# Mutating a helical minibinder against the phosphocarrier protein HPr

Target, bacterial HPr: MQQNTVRIQSEVGLHARPAAQFVKLARQFNSKISVACNGKKVDAKSLVRVLSVGAGKDAEIEITAEGDDEQKAIAALAELIQNNFVEQ

Starting binder, 70 residues: SRLKKIASIIKKIRDFISISATLISELVGVAENGIKEVDGVSFRELVRTVIRVIYNLAKDIVESIIDLLN

This is the structural model for those sequences.
């Protein structure tokens, strides 16, 4: 199991487009991935649930990954957030 | 430039369609499985979130179109 706490740098928080990028990336990994914020912990592979945690600007979220690719998953997701969801 | 604004609006429309489809597909899945609560989030809260997100995405597109026309 791998955990990492990262800060949302987006001005409006983890809103629709950043959340969609996050979920799309999370779905590429086999690990069970969770996002925790505001006392809620939700499946990171569900866009609706990720949006429902209400992560605003400067919110700290905890990403948990458990599975064969947990280290790759945590590294990729943390990097996406730290790069402020820059799209390729 | 006007061309950059048009390109941005087209991208927003594409994102609106993709995100809305994902959100609706997830809600349908929850409803078909009779799930009333997942991870402490009620079905009602999920529906409310989807409506809010779709509305805000649509509003942003409309505002961008109005800005283009001015």
């Amino acid at each position: 199991m791998q955990q990492n706490t990262v800060r949302i740098q987006s001005e409006v928080g983890l809103h629709a487009r950043p959340a969609a990028q996050f979920v799309k990336l999370a779905r590429q990994f086999n690990s069970k991935i969770s996002v925790a914020c505001n006392g809620k912990k939700v499946d990171a592979k569900s866009l609706v649930r990720v949006l429902s945690v209400g992560a605003g600007k400067d919110a700290e979220i905890e990403i948990t990954a458990e599975g064969d690719d947990e280290q790759k998953a945590i590294a990729a997701l943390a990097e996406l957030i730290q790069n402020n969801f820059v799209e390729q | 430039s006007r061309l950059k604004k048009i390109a941005s609006i087209i991208k927003k429309i594409r994102d609106f369609i993709s995100i809305s489809a994902t959100l609706i597909s997830e809600l349908v899945g929850v409803a078909e499985n009779g799930i009333k609560e997942v991870d402490g989030v009620s079905f009602r809260e999920l529906v409310r979130t989807v409506i809010r997100v779709i509305y805000n995405l649509a509003k942003d597109i409309v505002e961008s179109i109005i800005d283009l026309l001015n």

The binder has two helices joined by a loop. They lie against a mostly helical face of HPr, where the nonpolar target residues A16, A20, L47, V48 and L51 are bordered by the positively charged R17, R27 and R49. The binder's loop reaches a neighbouring target strand at V42 and D43.

Each mutant is compared with the template, meaning the best design so far. All structures and binding changes are computed predictions, with no measurement to confirm them.

## E26A

Predicted affinity is far lower with E26A. In the starting design, this helix 1 glutamate forms a salt bridge with target R27 and hydrogen bonds to target S46 and the backbone of L47 and V48. Alanine can make none of these side-chain bonds, and the model finds no reliable placement for the mutant.

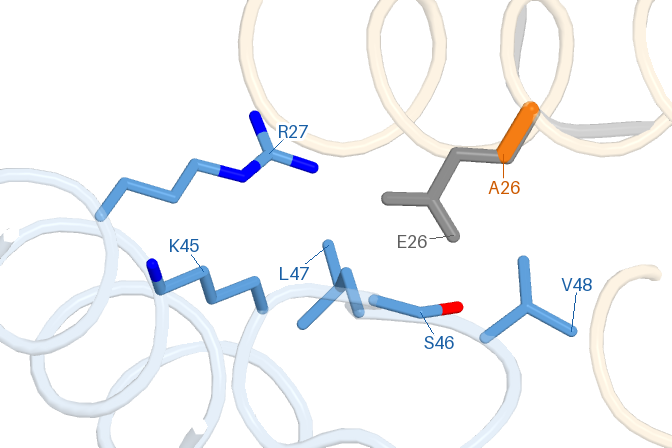
E26A overlaid on the template's pose, with the old side chain gray, the new one orange and target R27, S46, L47 and V48 blue. Each close-up shows one of several predicted models, with close polar atoms joined by dashes; the description keeps to bonds found in a majority of the models.

## E26K

Lysine at the same position, E26K, gives a large predicted loss, and the binding geometry becomes uncertain. Lysine is long and polar, but it cannot accept hydrogen bonds from backbone NH groups, and it would bring a positive charge toward target R27.

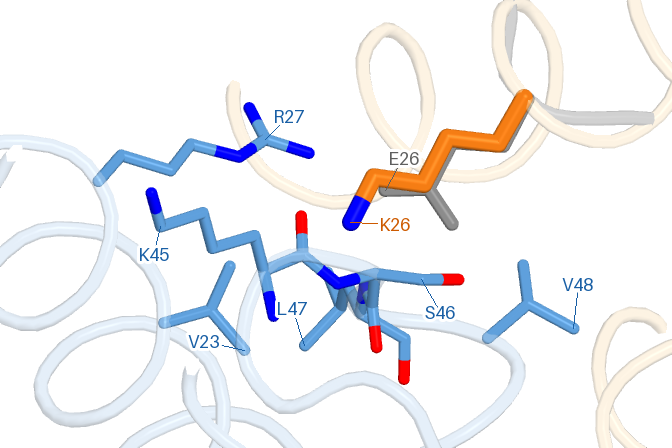
E26K superimposed on the template's pose, near target R27, K45, S46 and V48.

## E26R

The E26R mutant is much less likely to bind, by the model, and has no dependable docked structure. Arginine, like lysine, is a positively charged hydrogen bond donor. Together, the substitutions at binder position 26 suggest that this site needs a negatively charged acceptor.

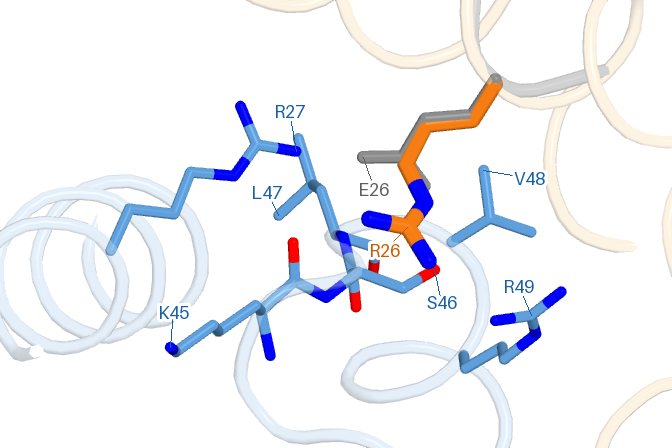
E26R laid onto the template's pose, beside target R27, S46 and R49.

## V30L

V30L, further along helix 1, is predicted to be beneficial. Neither valine nor leucine touches HPr consistently, so the contacts do not explain the gain. Leucine generally favors helices more than valine does and might stabilize the binder itself. V30L is carried into the template.

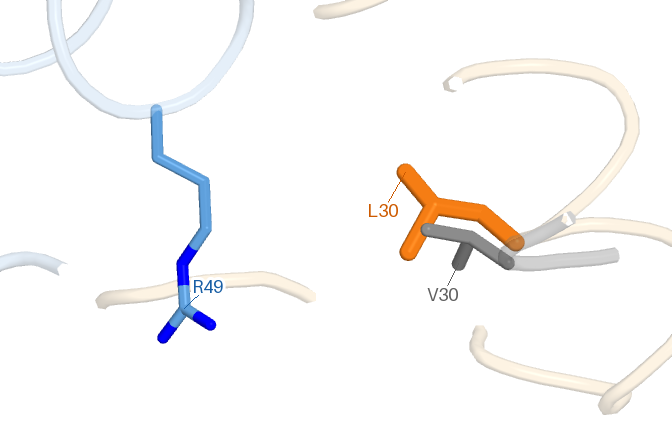
V30L on the binder, shown with target R49.

## I19L

The modelled interaction gets weaker with I19L. Both isomers rest against target A20 from helix 1, while elsewhere a salt bridge between binder K11 and target E87 disappears. Moving the side chain's branch point may subtly alter the fit, although the local contact gives no clear reason for the loss.

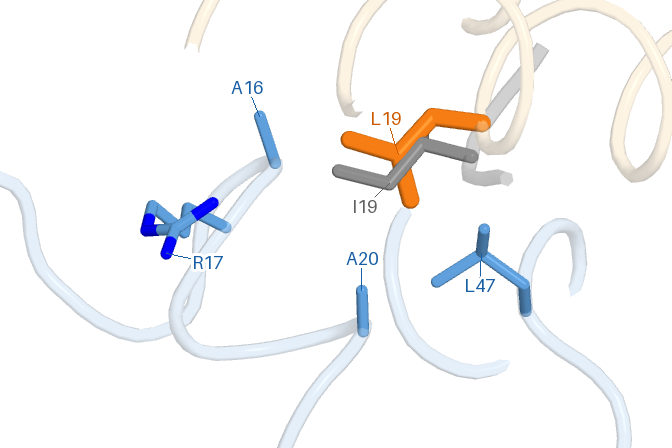
I19L with target A16, R17, A20 and L47.

## I19D

I19D is predicted to be strongly deleterious. The template's isoleucine covers the methyl group of target A20, whereas the aspartate mutant cannot be placed with confidence. Burying a carboxylate against nonpolar surface probably costs more than any attraction to nearby target R17 repays.

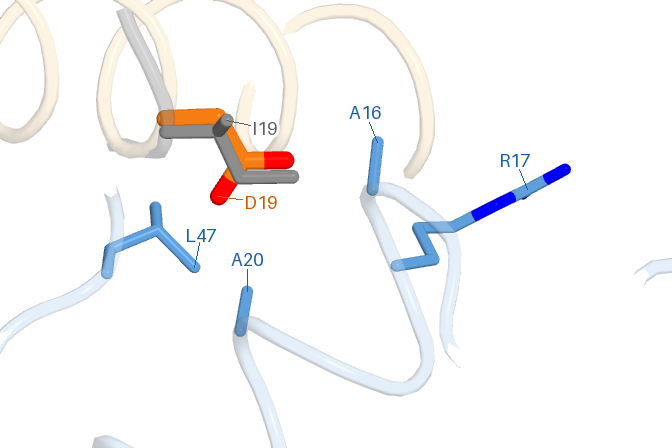
I19D overlaid on the template's pose, facing target A16, R17 and A20.

## V50A

V50A, in helix 2, brings a large predicted gain. Valine in the current template only grazes target V48, as does alanine, so the differences lie elsewhere. Binder I19 now meets target A16, binder L46 meets target R49, and binder T49 meets target L51.

A smaller side chain may let both helices settle more snugly on HPr. The salt bridge from binder K11 to target E87 is lost here too, which suggests it is dispensable. The template becomes V30L/V50A.

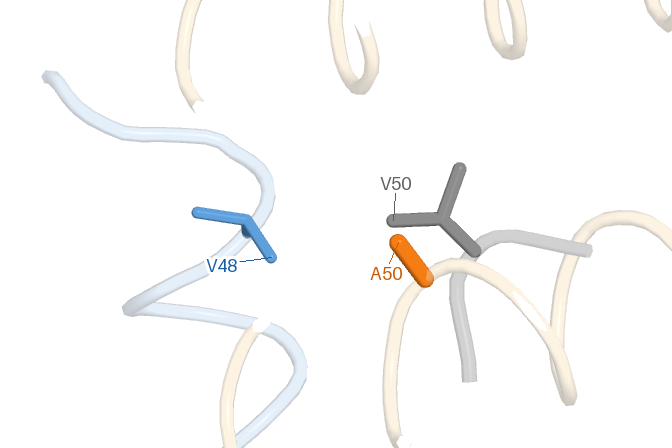
V50A opposite target V48.

## V41I

Predicted affinity is higher with the loop mutation V41I. Valine brushes target S52, while isoleucine lightly touches target V42 as well. Binder T49 also gains a hydrogen bond to target S52. With so little direct contact, the benefit may come from how the loop positions helix 2. The template is now V30L/V41I/V50A.

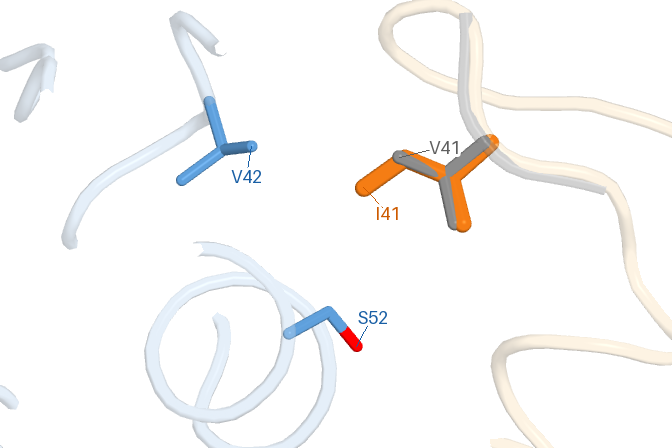
V41I near target V42 and S52.

## V53L

V53L makes the design less likely to bind, by the model. Leucine keeps this helix 2 position's contact with target L51 and also reaches target A16. However, binder I19 loses target A16 and R17, and binder L23 loses target L51. The larger residue appears to gain its contact at the expense of helix 1.

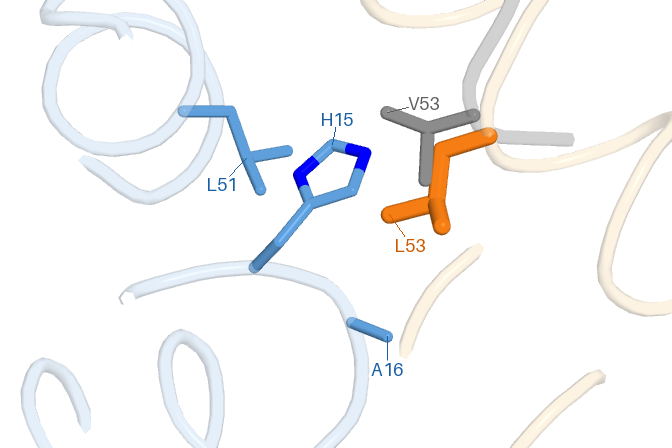
V53L with target H15, A16 and L51.

## L23D

A large predicted loss follows L23D. In the template, this helix 1 leucine nestles among target L47, V48 and L51, the hydrophobic centre of the site. Aspartate would have to shed water there with no compensating charge, which probably explains why no convincing complex emerges.

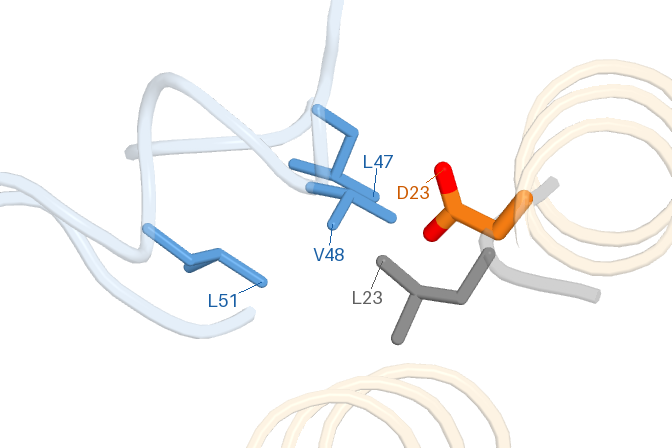
L23D and target L47, V48 and L51.

## V38W

With V38W in the loop, the modelled interaction gets much weaker. Valine lies against target R49, whereas tryptophan lies against target V42 and D43. Binder D39 loses its hydrogen bond to the backbone of target D43, suggesting that the bulky ring displaces the loop. New contacts, including a salt bridge from binder E45 to target K40, do not compensate.

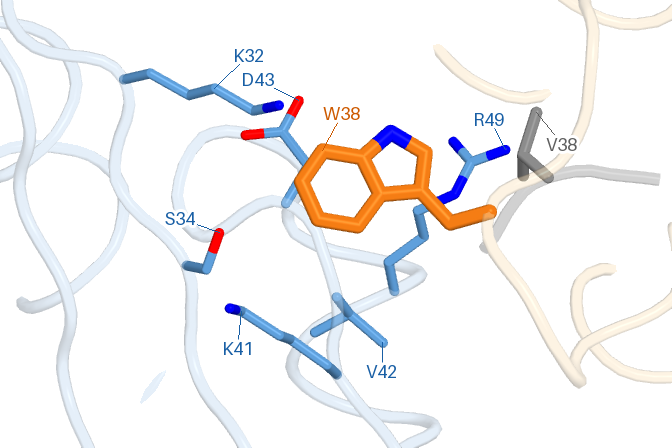
V38W among target K41, V42, D43 and R49.

## T49I

T49I is predicted to be deleterious. This helix 2 threonine touches target L51 and hydrogen bonds to target S52. Isoleucine still meets S52, but has no hydroxyl for that bond and no longer touches L51. Binder L23, D39 and L46 also lose contacts, so the small polar side chain may help align the wider interface.

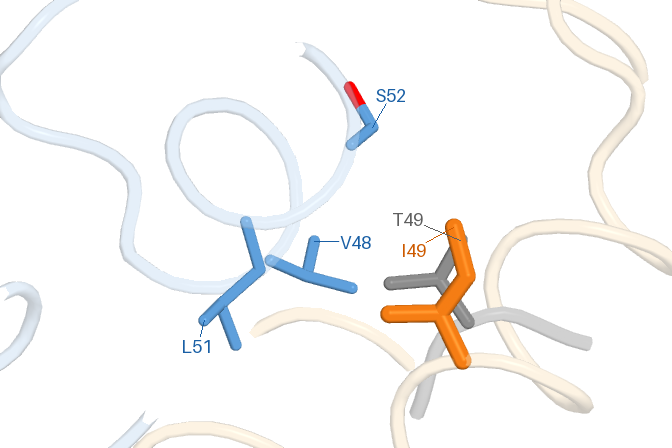
T49I beside target V48, L51 and S52.

## I41L

I41L is predicted to be neutral. Where isoleucine only skims the surface, leucine sits against target K40, R49 and S52, and binder E45 pairs with target K40. A richer set of contacts thus need not raise predicted affinity. The template keeps I41.

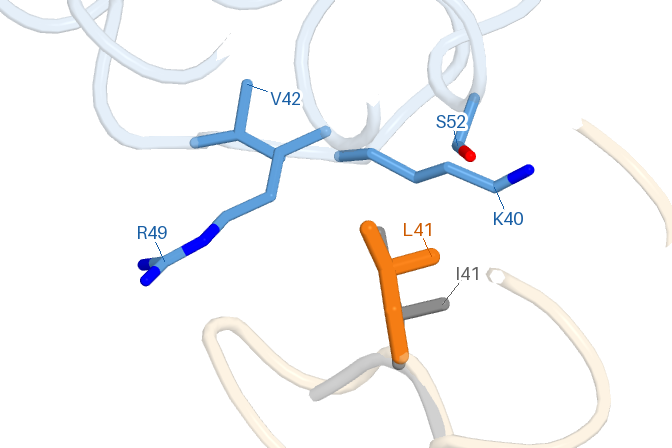
I41L with target K40, V42, R49 and S52.

## K11Q

Predicted affinity is about the same with K11Q. Lysine in helix 1 holds a positive charge close to target R17, and glutamine removes that charge while making only slight contact. Binder E45 gains a salt bridge to target K40, but binder I19 loses touch with target R17. These changes may cancel, or the repulsion may be mild to begin with. The template retains K11.

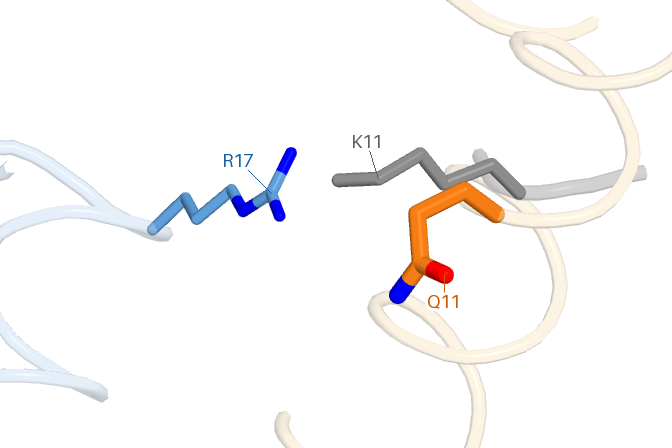
K11Q next to target R17.

## I41K

I41K produces a predicted loss. Lysine contacts target S52, but binder D39 loses its hydrogen bond to the target strand, and binder I19 and L46 part from target A16 and R49, respectively. Since isoleucine and leucine fare alike, and valine and lysine less well, this loop position seems to prefer a nonpolar side chain somewhat larger than valine.

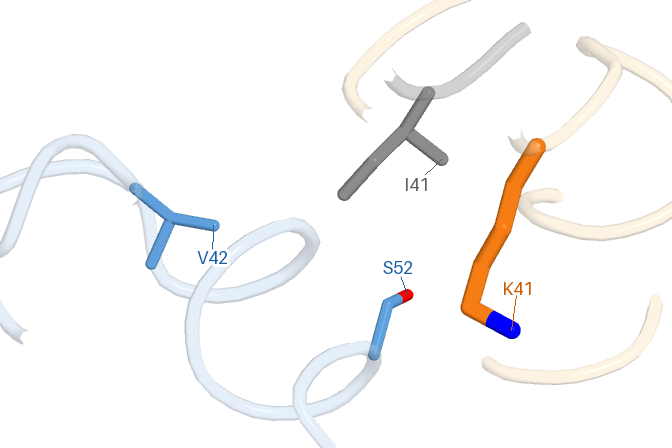
I41K shown with target V42 and S52.

## T22M

The modelled interaction is essentially unchanged by T22M. Methionine preserves threonine's contact with target L47 and extends to target V23 and K24, while binder S18 gains a hydrogen bond to K24. This helix 1 position appears to have spare room, though the cost of ordering a flexible side chain may offset the added packing. The mutation is not carried forward.

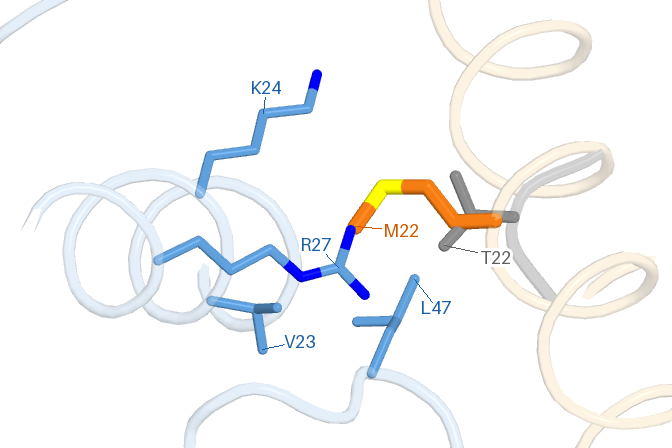
T22M alongside target V23, K24, R27 and L47.

## L23I

The L23I mutant is about as likely to bind as the template, by the model. Isoleucine covers the same target residues, L47, V48 and L51, and binder L27 now touches V48 too. Set beside L23D, this suggests that hydrophobic character matters more here than exact branching. Leucine stays in the template.

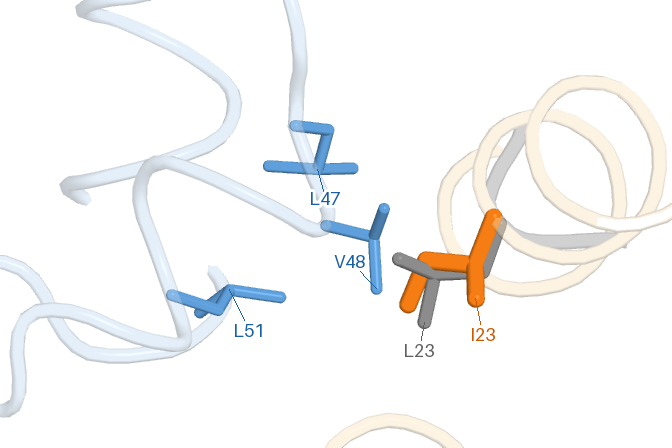
L23I facing target L47, V48 and L51.

## L46Y

Predicted affinity is far lower with L46Y in helix 2. Tyrosine retains leucine's contacts with target V48 and R49 and adds S52, but the hydrogen bond from binder D39 to the backbone of target D43 is lost. The ring may be too large to fit without shifting the adjacent loop.

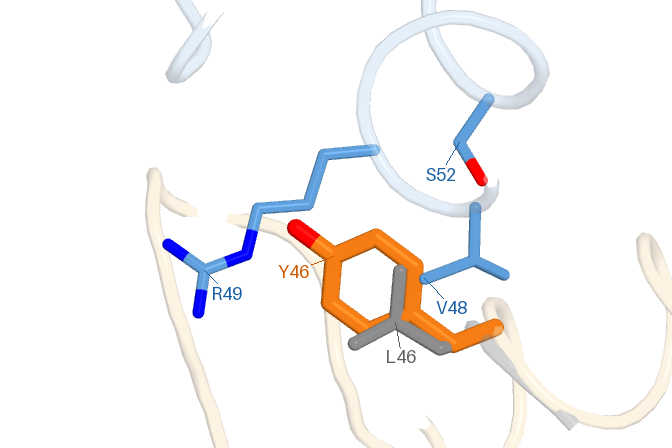
L46Y against target V48, R49 and S52.

## V30L/V41I/V50A

The best design overall carries V30L/V41I/V50A. Its predicted affinity is far higher than that of the starting binder, and its interface is modelled with confidence. None of these mutated side chains presses firmly on HPr, so their benefits are probably indirect.

Final binder: SRLKKIASIIKKIRDFISISATLISELVGLAENGIKEVDGISFRELVRTAIRVIYNLAKDIVESIIDLLN

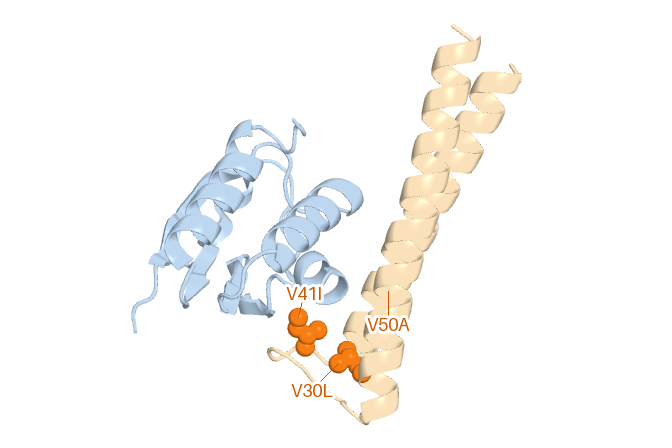
The final complex, with HPr pale blue, the binder pale orange and the side chains of V30L/V41I/V50A as orange spheres.

## What HPr wants from a binder

The predictions favor a hydrophobic centre flanked by acidic anchors. Binder E26 engages target R27, S46 and the backbone of L47 and V48, and neither alanine nor a positive residue can replace it. Binder D15 and D39 pair with target R17 and R49 in the final model, although neither is mutated in this series. At the centre, the model prefers isoleucine at binder position 19, leucine or isoleucine at 23, leucine at 46 and valine at 53, with threonine at 49 to hydrogen bond with target S52.

Around these contacts, the predictions favor a small alanine at binder position 50, leucine at 30, valine at 38 and isoleucine or leucine at 41. Positions 11 and 22 tolerate glutamine and methionine, respectively, without a predicted gain.

The changes to avoid, by the model, are aspartate at binder position 19 or 23, lysine at 41, leucine at 19 or 53, isoleucine at 49 and large aromatic rings at 38 or 46. Several predicted losses coincide with binder D39 releasing the backbone of target D43, so preserving that hydrogen bond looks more useful than adding contacts through extra bulk.